Substitutions in a nanobody against coenzyme PQQ synthesis protein D

The target is coenzyme PQQ synthesis protein D from Bacteroidia.

Target sequence: MYKTDAIFQVKNNNFVTRKVGDEMVIVPLVNSVADMTRVLTLNETGTAIMEALDGQTSLKEVTTKLLDQFDVETTVLQHDLQNFIAEALDKQIIEQIA

Starting nanobody, the initial template (numbered sequentially along the chain): QVQLVESGGGLVRPGGSLRLSCAASGSSLYINIWGWYRQAPGKQRELVARIDDYGSTIYADSVKGRFTISRDNAKNAVYLQMNSLKPEDTAVYYCNAIIEGAITVQYWGQGTQVTVSS

Structure prediction before any mutation:
């Protein structure tokens, strides 16, 4: 779905994020105020993906990095990464820059 | 955006009943888990009841046998039937909806006041 040479970054301007253990909590900002009526959470895998999307790392490189971190089959990780990118784009948490 | 709208709160005498309702407005969504939480003055918010998309329920010990949670997927709504109400049930009741996915999203309502008093 998304090309392996694509590069994404987190849209940091409209969210507050906090890592809690190996997971991440994300709260949207509305007019510079946390909107406590909507709370997003990322599990361990999603947190690792989110941290790897730094605007400089291609999806190919992200996959390689995460395979070193998680004991999982490549096809499973690739599927999880594609699903994460699709959802994060839909929720406007990330943007494609390349 | 999803907004949760609670209704049905109010003032009731001990032993009485109330039915709380909460409906999700906004885009067409599939809610995996509905919940009701409550917060009394000076206390932490606590779970009252939760229902998943298979109909499995969890209740706080203090409300078992008196409260019943139910959901209507066609209306994107959740309900809390509260019977045999006690003064200790007095609190603001909050609706909670969880949409599971690669990114899990929780939505909260603004709350509805329930007051049980003579």
């Amino acid at each position: 779905m998304y090309k392996t040479d694509a590069i994404f970054q987190v849209k940091n301007n409209n969210f507050v994020t906090r890592k809690v253990g190996d997971e991440m909590v994300i709260v949207p900002l509305v007019n510079s105020v946390a909107d406590m009526t909507r709370v997003l959470t990322l599990n361990e895998t999603g947190t690792a993906i989110m941290e790897a999307l730094d605007g400089q790392t291609s999806l190919k490189e992200v996959t390689t990095k995460l395979l070193d971190q998680f004991d999982v089959e490549t096809t499973v990780l690739q599927h999880d990464l594609q699903n994460f990118i699709a959802e994060a784009l839909d929720k406007q948490i990330i943007e494609q820059i390349a | 955006q999803v907004q949760l709208v609670e209704s049905g709160g109010g003032l009731v005498r001990p032993g009485g009943s109330l039915r709380l309702s909460c409906a999700a407005s906004g885009s067409s969504l599939y809610i995996n888990i509905w919940g009701w939480y409550r917060q009394a003055p000076g206390k932490q918010r606590e779970l009252v009841a939760r229902i998943d998309d298979y109909g499995s329920t969890i209740y706080a010990d203090s409300v078992k046998g008196r409260f019943t949670i139910s959901r209507d997927n066609a209306k994107n709504a959740v309900y809390l039937q509260m019977n045999s109400l006690k003064p200790e049930d007095t609190a603001v009741y909050y609706c909670n909806a969880i949409i599971e996915g690669a990114i899990t999203v929780q939505y909260w309502g603004q709350g509805t006041q329930v007051t049980v008093s003579s």

All structures and binding effects described here are computational predictions rather than measurements.

1. For the Ala102Gln mutant, the predicted strength of binding stays about the same. In the template, Ala102 of the binder's CDR3 loop rests against Glu87 on a target helix and forms a backbone hydrogen bond with it. Glutamine keeps both interactions and also reaches target Asn83. The position appears to have room for a longer polar side chain, but the added contact brings no clear gain, and Ala102 is retained.

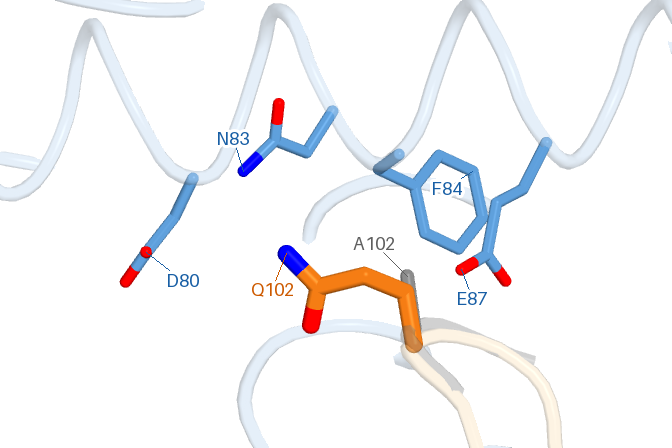
Ala102Gln near target Asn83, Phe84 and Glu87, with the old side chain in gray, the new one in orange and target residues in blue. Only one of the repeated predictions is pictured each time, with dashes for its possible hydrogen bonds; a bond that most other predictions lack is treated as absent in the text.

2. Introduced together into the template, Ile103Phe, Thr104Tyr, Val105Ile and Tyr107Glu severely impair predicted binding. In the template's CDR3, Ile103 nestles between a target strand (Leu40, Leu42) and helix (Phe84, Glu87, Ala88, Lys91), while Thr104 pairs its backbone with that of target Thr41. Binder Val105 touches target Arg38, Leu40 and Lys91, and binder Tyr107 lies against the same arginine. The mutant cannot be placed reliably on the target. Phenylalanine may be too bulky for the space isoleucine fills, although its effect is not isolated. None of the substitutions is kept.

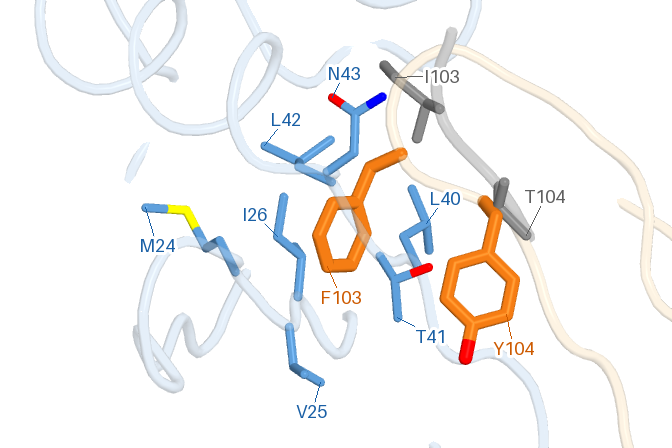
Ile103Phe and Thr104Tyr, superimposed on the template's pose, with target residues including Leu40, Thr41 and Leu42.

3. Against the target, the mutant carrying Gly101Ser, Ile103Thr, Thr104Ile and Val105Lys is predicted to perform far worse than the template. No dependable binding mode emerges. Threonine at 103 would put a smaller, polar group among target Leu40, Leu42 and Phe84, and lysine at 105 would bring positive charge close to target Arg38 and Lys91. Either could be costly, as could the other two changes. The template is unchanged.

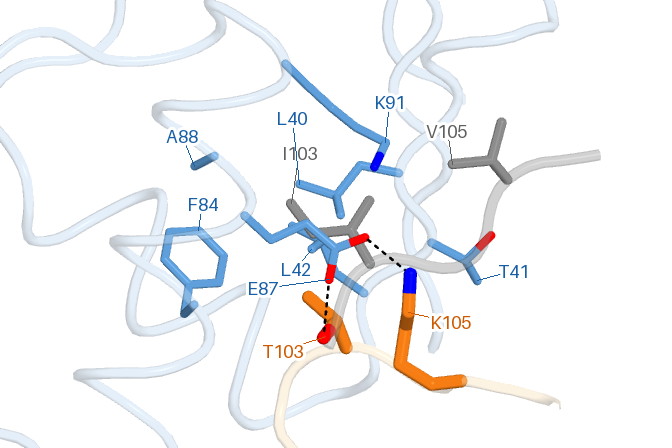
Ile103Thr and Val105Lys with target residues including Leu40, Leu42, Phe84 and Lys91.

4. For the mutant combining Ala102Lys, Thr104Ser, Gln106Phe and Tyr107Pro, computed binding strength falls sharply. In the template, binder Thr104 and Gln106 form backbone-to-backbone hydrogen bonds with target Thr41 and Val39, much as neighboring strands do in a β-sheet. The mutant has no well-defined complex. Proline restricts the backbone and lacks an amide hydrogen, so it may distort this segment while also removing the aromatic ring from target Arg38. Its share of the loss is unknown, and the set is discarded.

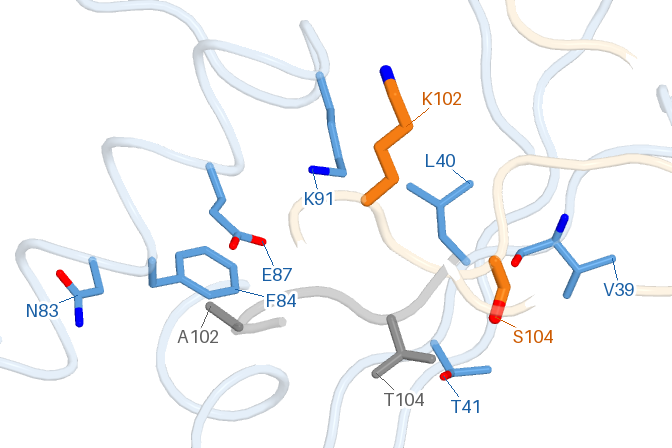
Thr104Ser and Ala102Lys, overlaid on the template's pose, near target Thr41, Asn83 and Glu87.

5. Placed alone in the template, Gly101Ala greatly weakens modelled binding. This CDR3 glycine only grazes target Glu87, yet adding a methyl group leaves the nanobody without a reliable position on the target. So slight a contact does not explain the loss. Glycine may permit a backbone conformation or a tight fit that alanine cannot, thereby positioning the residues that follow. The removal of glycine could also have contributed in mutant 3. Gly101 stays.

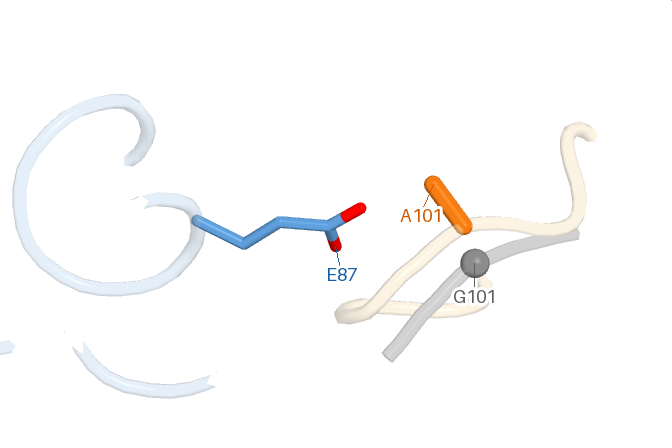
Gly101Ala, superimposed on the template's pose, beside target Glu87.

6. The mutant with Gly101Ala, Ile103Val, Gln106Glu and Tyr107Ser is expected to perform much worse against the target than the template does. Its placement is too uncertain for contacts to be assigned. Valine would fill less of the space between target Leu40, Leu42 and Phe84, and serine would offer target Arg38 little surface. However, Gly101Ala causes a large loss by itself, so this mutant says little about the other substitutions. None is carried forward.

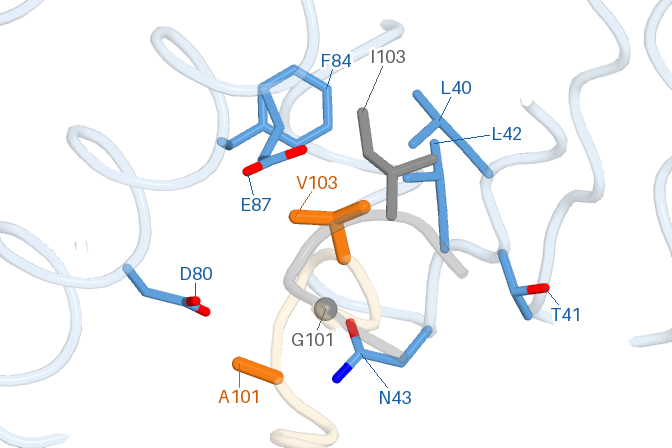
Ile103Val and Gly101Ala with target residues including Leu40, Leu42, Phe84 and Glu87.

7. With Ala102Pro, Ile103Asp, Gln106Arg and Tyr107Asp, the predicted strength of binding drops steeply. Although Gly101 is intact, no convincing complex forms in the model. Aspartate at 103 would bury a charge in largely hydrophobic surroundings next to the acidic target Glu87, and proline at 102 could disturb the backbone hydrogen bonding to that residue. Neither explanation is tested separately, and the template stands.

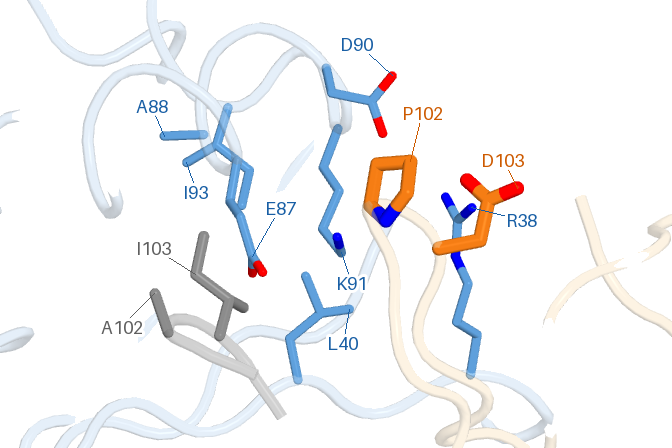
Ile103Asp and Ala102Pro, overlaid on the template's pose, near target Leu40, Glu87, Ala88 and Lys91.

8. Swapped into the template, Gln106His boosts predicted binding to the target. The glutamine at this CDR3 position engages the target only through a backbone hydrogen bond with Val39. Histidine preserves that bond, lies against target Val39 and Thr41, and adds a hydrogen bond to Thr41. Those two side chains project from the same face of the strand, and a flat ring with polar nitrogens plausibly suits their mixed nonpolar and hydroxyl character. The gain comes even though binder Val105 loses contact with target Leu40. This mutant becomes the template.

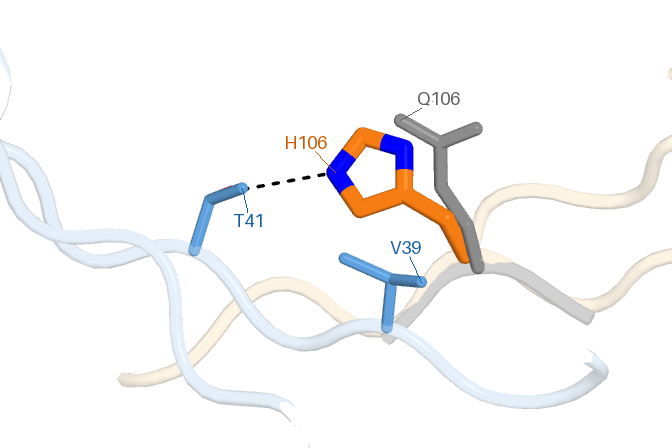
Gln106His beside target Val39 and Thr41.

9. Against the target, the Ser28Asp mutant is predicted to perform on par with the template. Position 28 lies in CDR1, and neither serine nor aspartate makes a persistent contact with the target. The added negative charge therefore has no evident partner across the interface. Ser28 is retained.

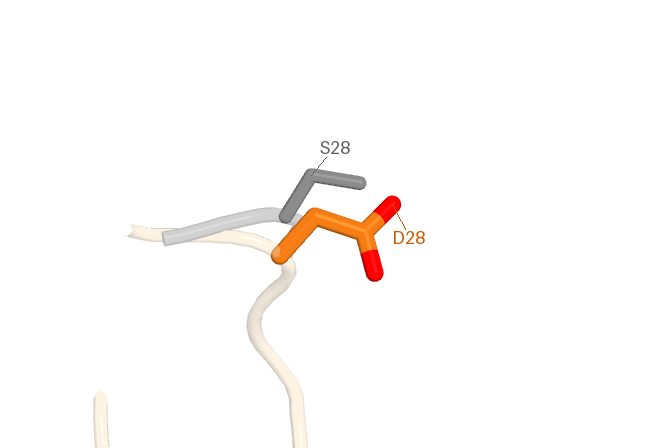
Ser28Asp, with no target residue near enough to be shown.

10. For the mutant bearing Gly101Tyr, Ala102Pro, Val105Phe and Tyr107Met, modelled binding strength shrinks drastically. In the template, binder residues 101 and 102 sit by target Glu87, Val105 meets target Arg38 and Lys91, and binder Tyr107 also leans on Arg38. The mutant has no trustworthy bound arrangement for comparison. Loss of the glycine may be sufficient, by analogy with mutant 5, though the other changes could add to it. The template is kept.

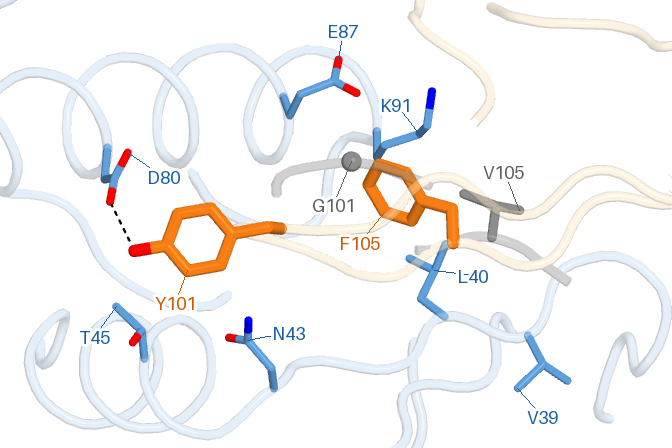
Val105Phe and Gly101Tyr with target residues including Val39, Leu40, Glu87 and Lys91.

11. Added jointly to the template, Leu29Glu, Ser56Ile, Ile58Glu and Ile99Val improve computed binding. The positions lie in CDR1 (29), CDR2 (56 and 58) and CDR3 (99), and none has a lasting target contact before or after substitution. Direct contacts thus do not explain the gain. An indirect effect on loop conformation or overall charge is possible, but no single substitution can be credited. All four join His106 in the new template.

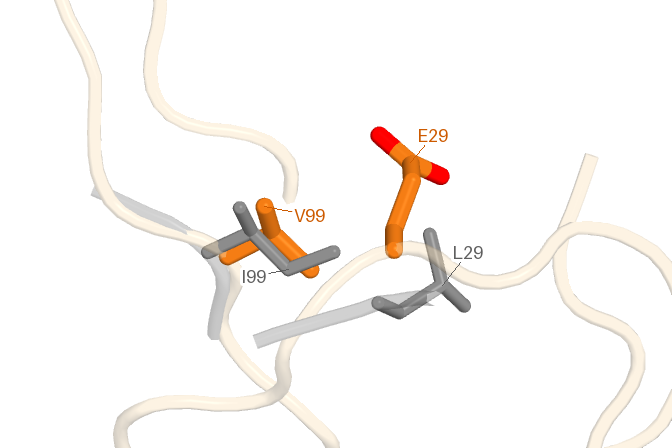
Leu29Glu and Ile99Val, with no target residue within drawing distance.

12. Made on this new template, the Ser28Asp mutant is again expected to perform about as well as its parent. The neighboring binder residue is now Glu29, but position 28 still has no stable interaction with the target as either serine or aspartate. The substitution appears neutral in both backgrounds and is not adopted.

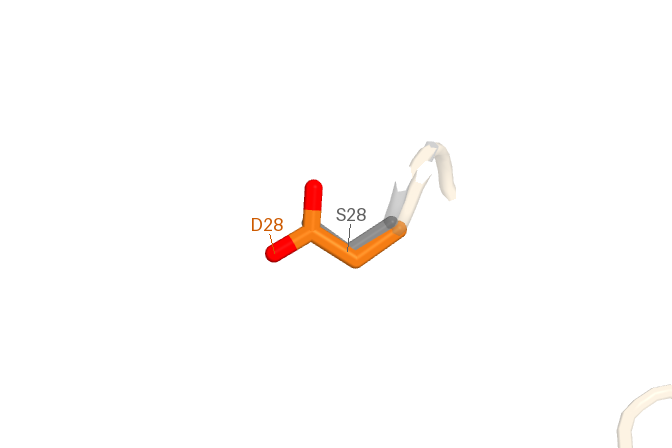
Ser28Asp, with the target too distant to appear.

13. For the mutant with Gly101Ala, Ala102Asp, Ile103Leu and Tyr107Arg, predicted binding strength is greatly reduced. In the current template, Ala102 touches target Phe84 as well as Glu87, and the pocket around binder Ile103 includes target Ile93. The mutant's position on the target is unresolved. Aspartate near target Glu87 and arginine near target Arg38 would each bring like charges together, and leucine has a different shape from isoleucine. Gly101Ala could account for the result alone, however. The set is not kept.

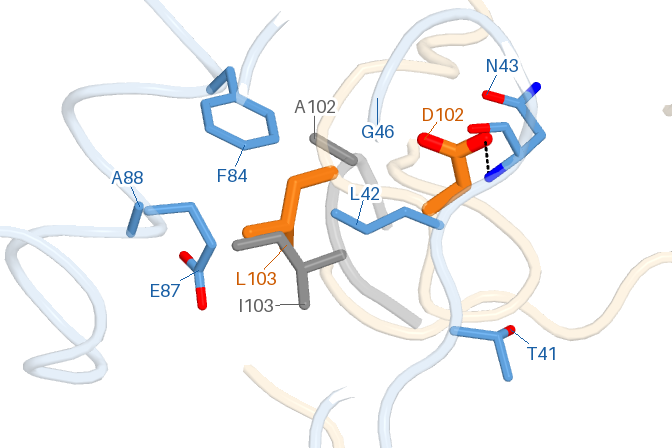
Ile103Leu and Ala102Asp near target Leu42, Phe84, Glu87 and Ala88.

14. Built into the template, Gly101Val, Thr104Glu, Val105Phe and Tyr107Trp strongly impair modelled binding. Template Val105 now rests only on target Lys91, and template Tyr107 on target Arg38, whereas the mutant yields no credible interface. Larger rings might crowd these sites, but the simultaneous loss of Gly101 prevents any firm conclusion about size. The template remains as it is.

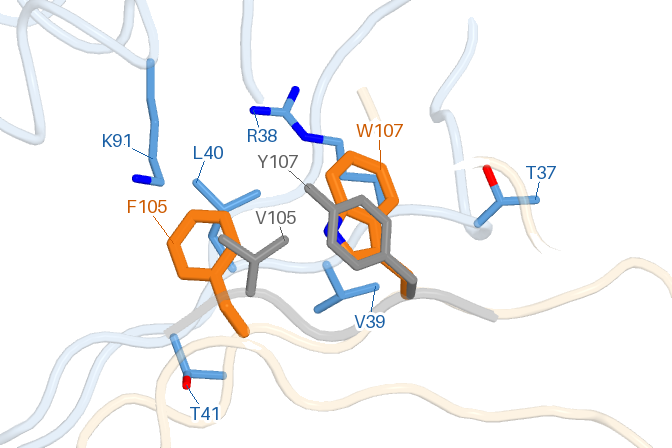
Val105Phe and Tyr107Trp, superimposed on the template's pose, near target Arg38, Leu40 and Lys91.

15. Against the target, the Thr104Tyr mutant is predicted to perform about as well as the template. Tyrosine makes the same backbone-to-backbone hydrogen bond with target Thr41 as threonine does and adds no other contact. This position seems to contribute through its main chain, which would explain why such different side chains are accepted. Thr104Tyr alone is therefore unlikely to explain the loss in mutant 2. Thr104 is retained.

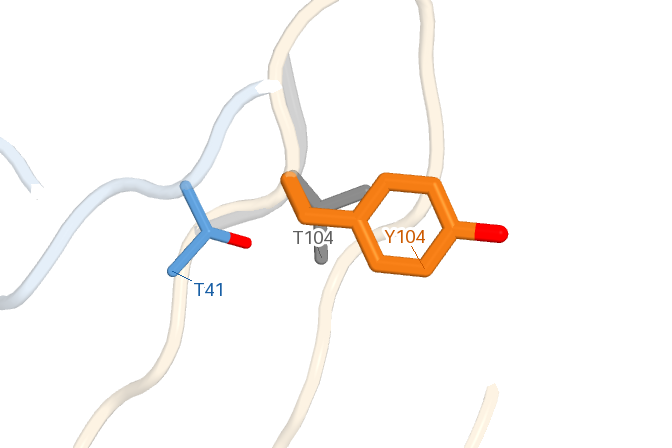
Thr104Tyr beside target Thr41.

16. For the mutant combining Gly101His, Ala102Gln, Val105Gln and His106Met, the expected strength of binding declines sharply. No reliable complex is obtained. Methionine cannot reproduce a histidine side-chain hydrogen bond to target Thr41, and glutamine at 105 replaces a compact nonpolar neighbor of target Lys91. Since Ala102Gln is tolerated in mutant 1, the cause more likely lies among the other changes, with the loss of glycine a strong candidate. None is adopted.

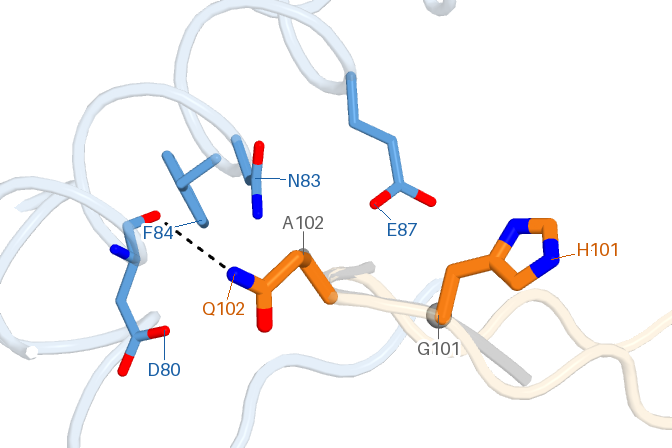
Ala102Gln and Gly101His near target Asp80, Asn83, Phe84 and Glu87.

The best design overall is mutant 11, which carries Leu29Glu, Ser56Ile, Ile58Glu, Ile99Val and Gln106His. It is predicted to bind far better than the starting nanobody, and its interface is modelled with confidence.

Final sequence: QVQLVESGGGLVRPGGSLRLSCAASGSSEYINIWGWYRQAPGKQRELVARIDDYGITEYADSVKGRFTISRDNAKNAVYLQMNSLKPEDTAVYYCNAIVEGAITVHYWGQGTQVTVSS

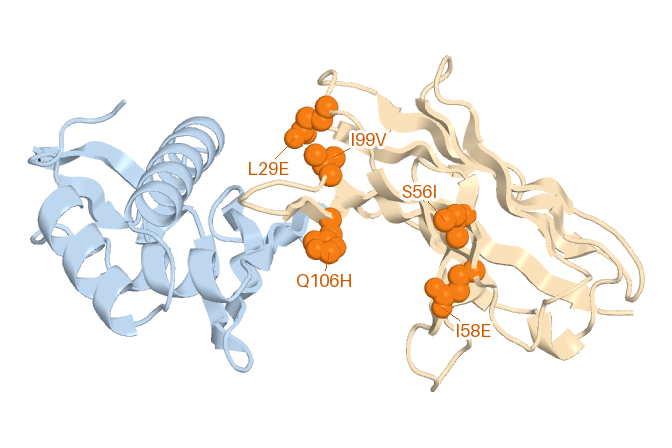
The whole final complex, with the target in pale blue, the binder in pale orange and the side chains that differ from the start as orange spheres.

The predictions favor a binder whose CDR3 runs alongside the target strand, with backbone hydrogen bonds from Thr104, His106 and the adjoining framework Trp108 to target Thr41, Val39 and Thr37, respectively. At binder position 106, histidine is preferred to glutamine, apparently because it adds both packing and a hydrogen bond. Binder Ile103 fills the hydrophobic pocket between the target's strand and helix and is best preserved, although its replacements occur only alongside other changes. Binder Val105 and Tyr107 supply nonpolar and aromatic surfaces for target Lys91 and Arg38, with the same caveat, and the binder's framework Gln1 also rests against that arginine.

Binder positions 102 and 104 hydrogen-bond through the backbone and allow more freedom, accepting alanine or glutamine at 102 and threonine or tyrosine at 104. The substitutions at 29, 56, 58 and 99 are favored as a group, for reasons the contacts do not reveal. Above all, the predictions favor keeping Gly101, since every mutant lacking it fares far worse, including the one with alanine as its only change. More tentatively, they argue against prolines in the contacting segment, polar or charged residues at 103, and replacing several contacting CDR3 residues at once.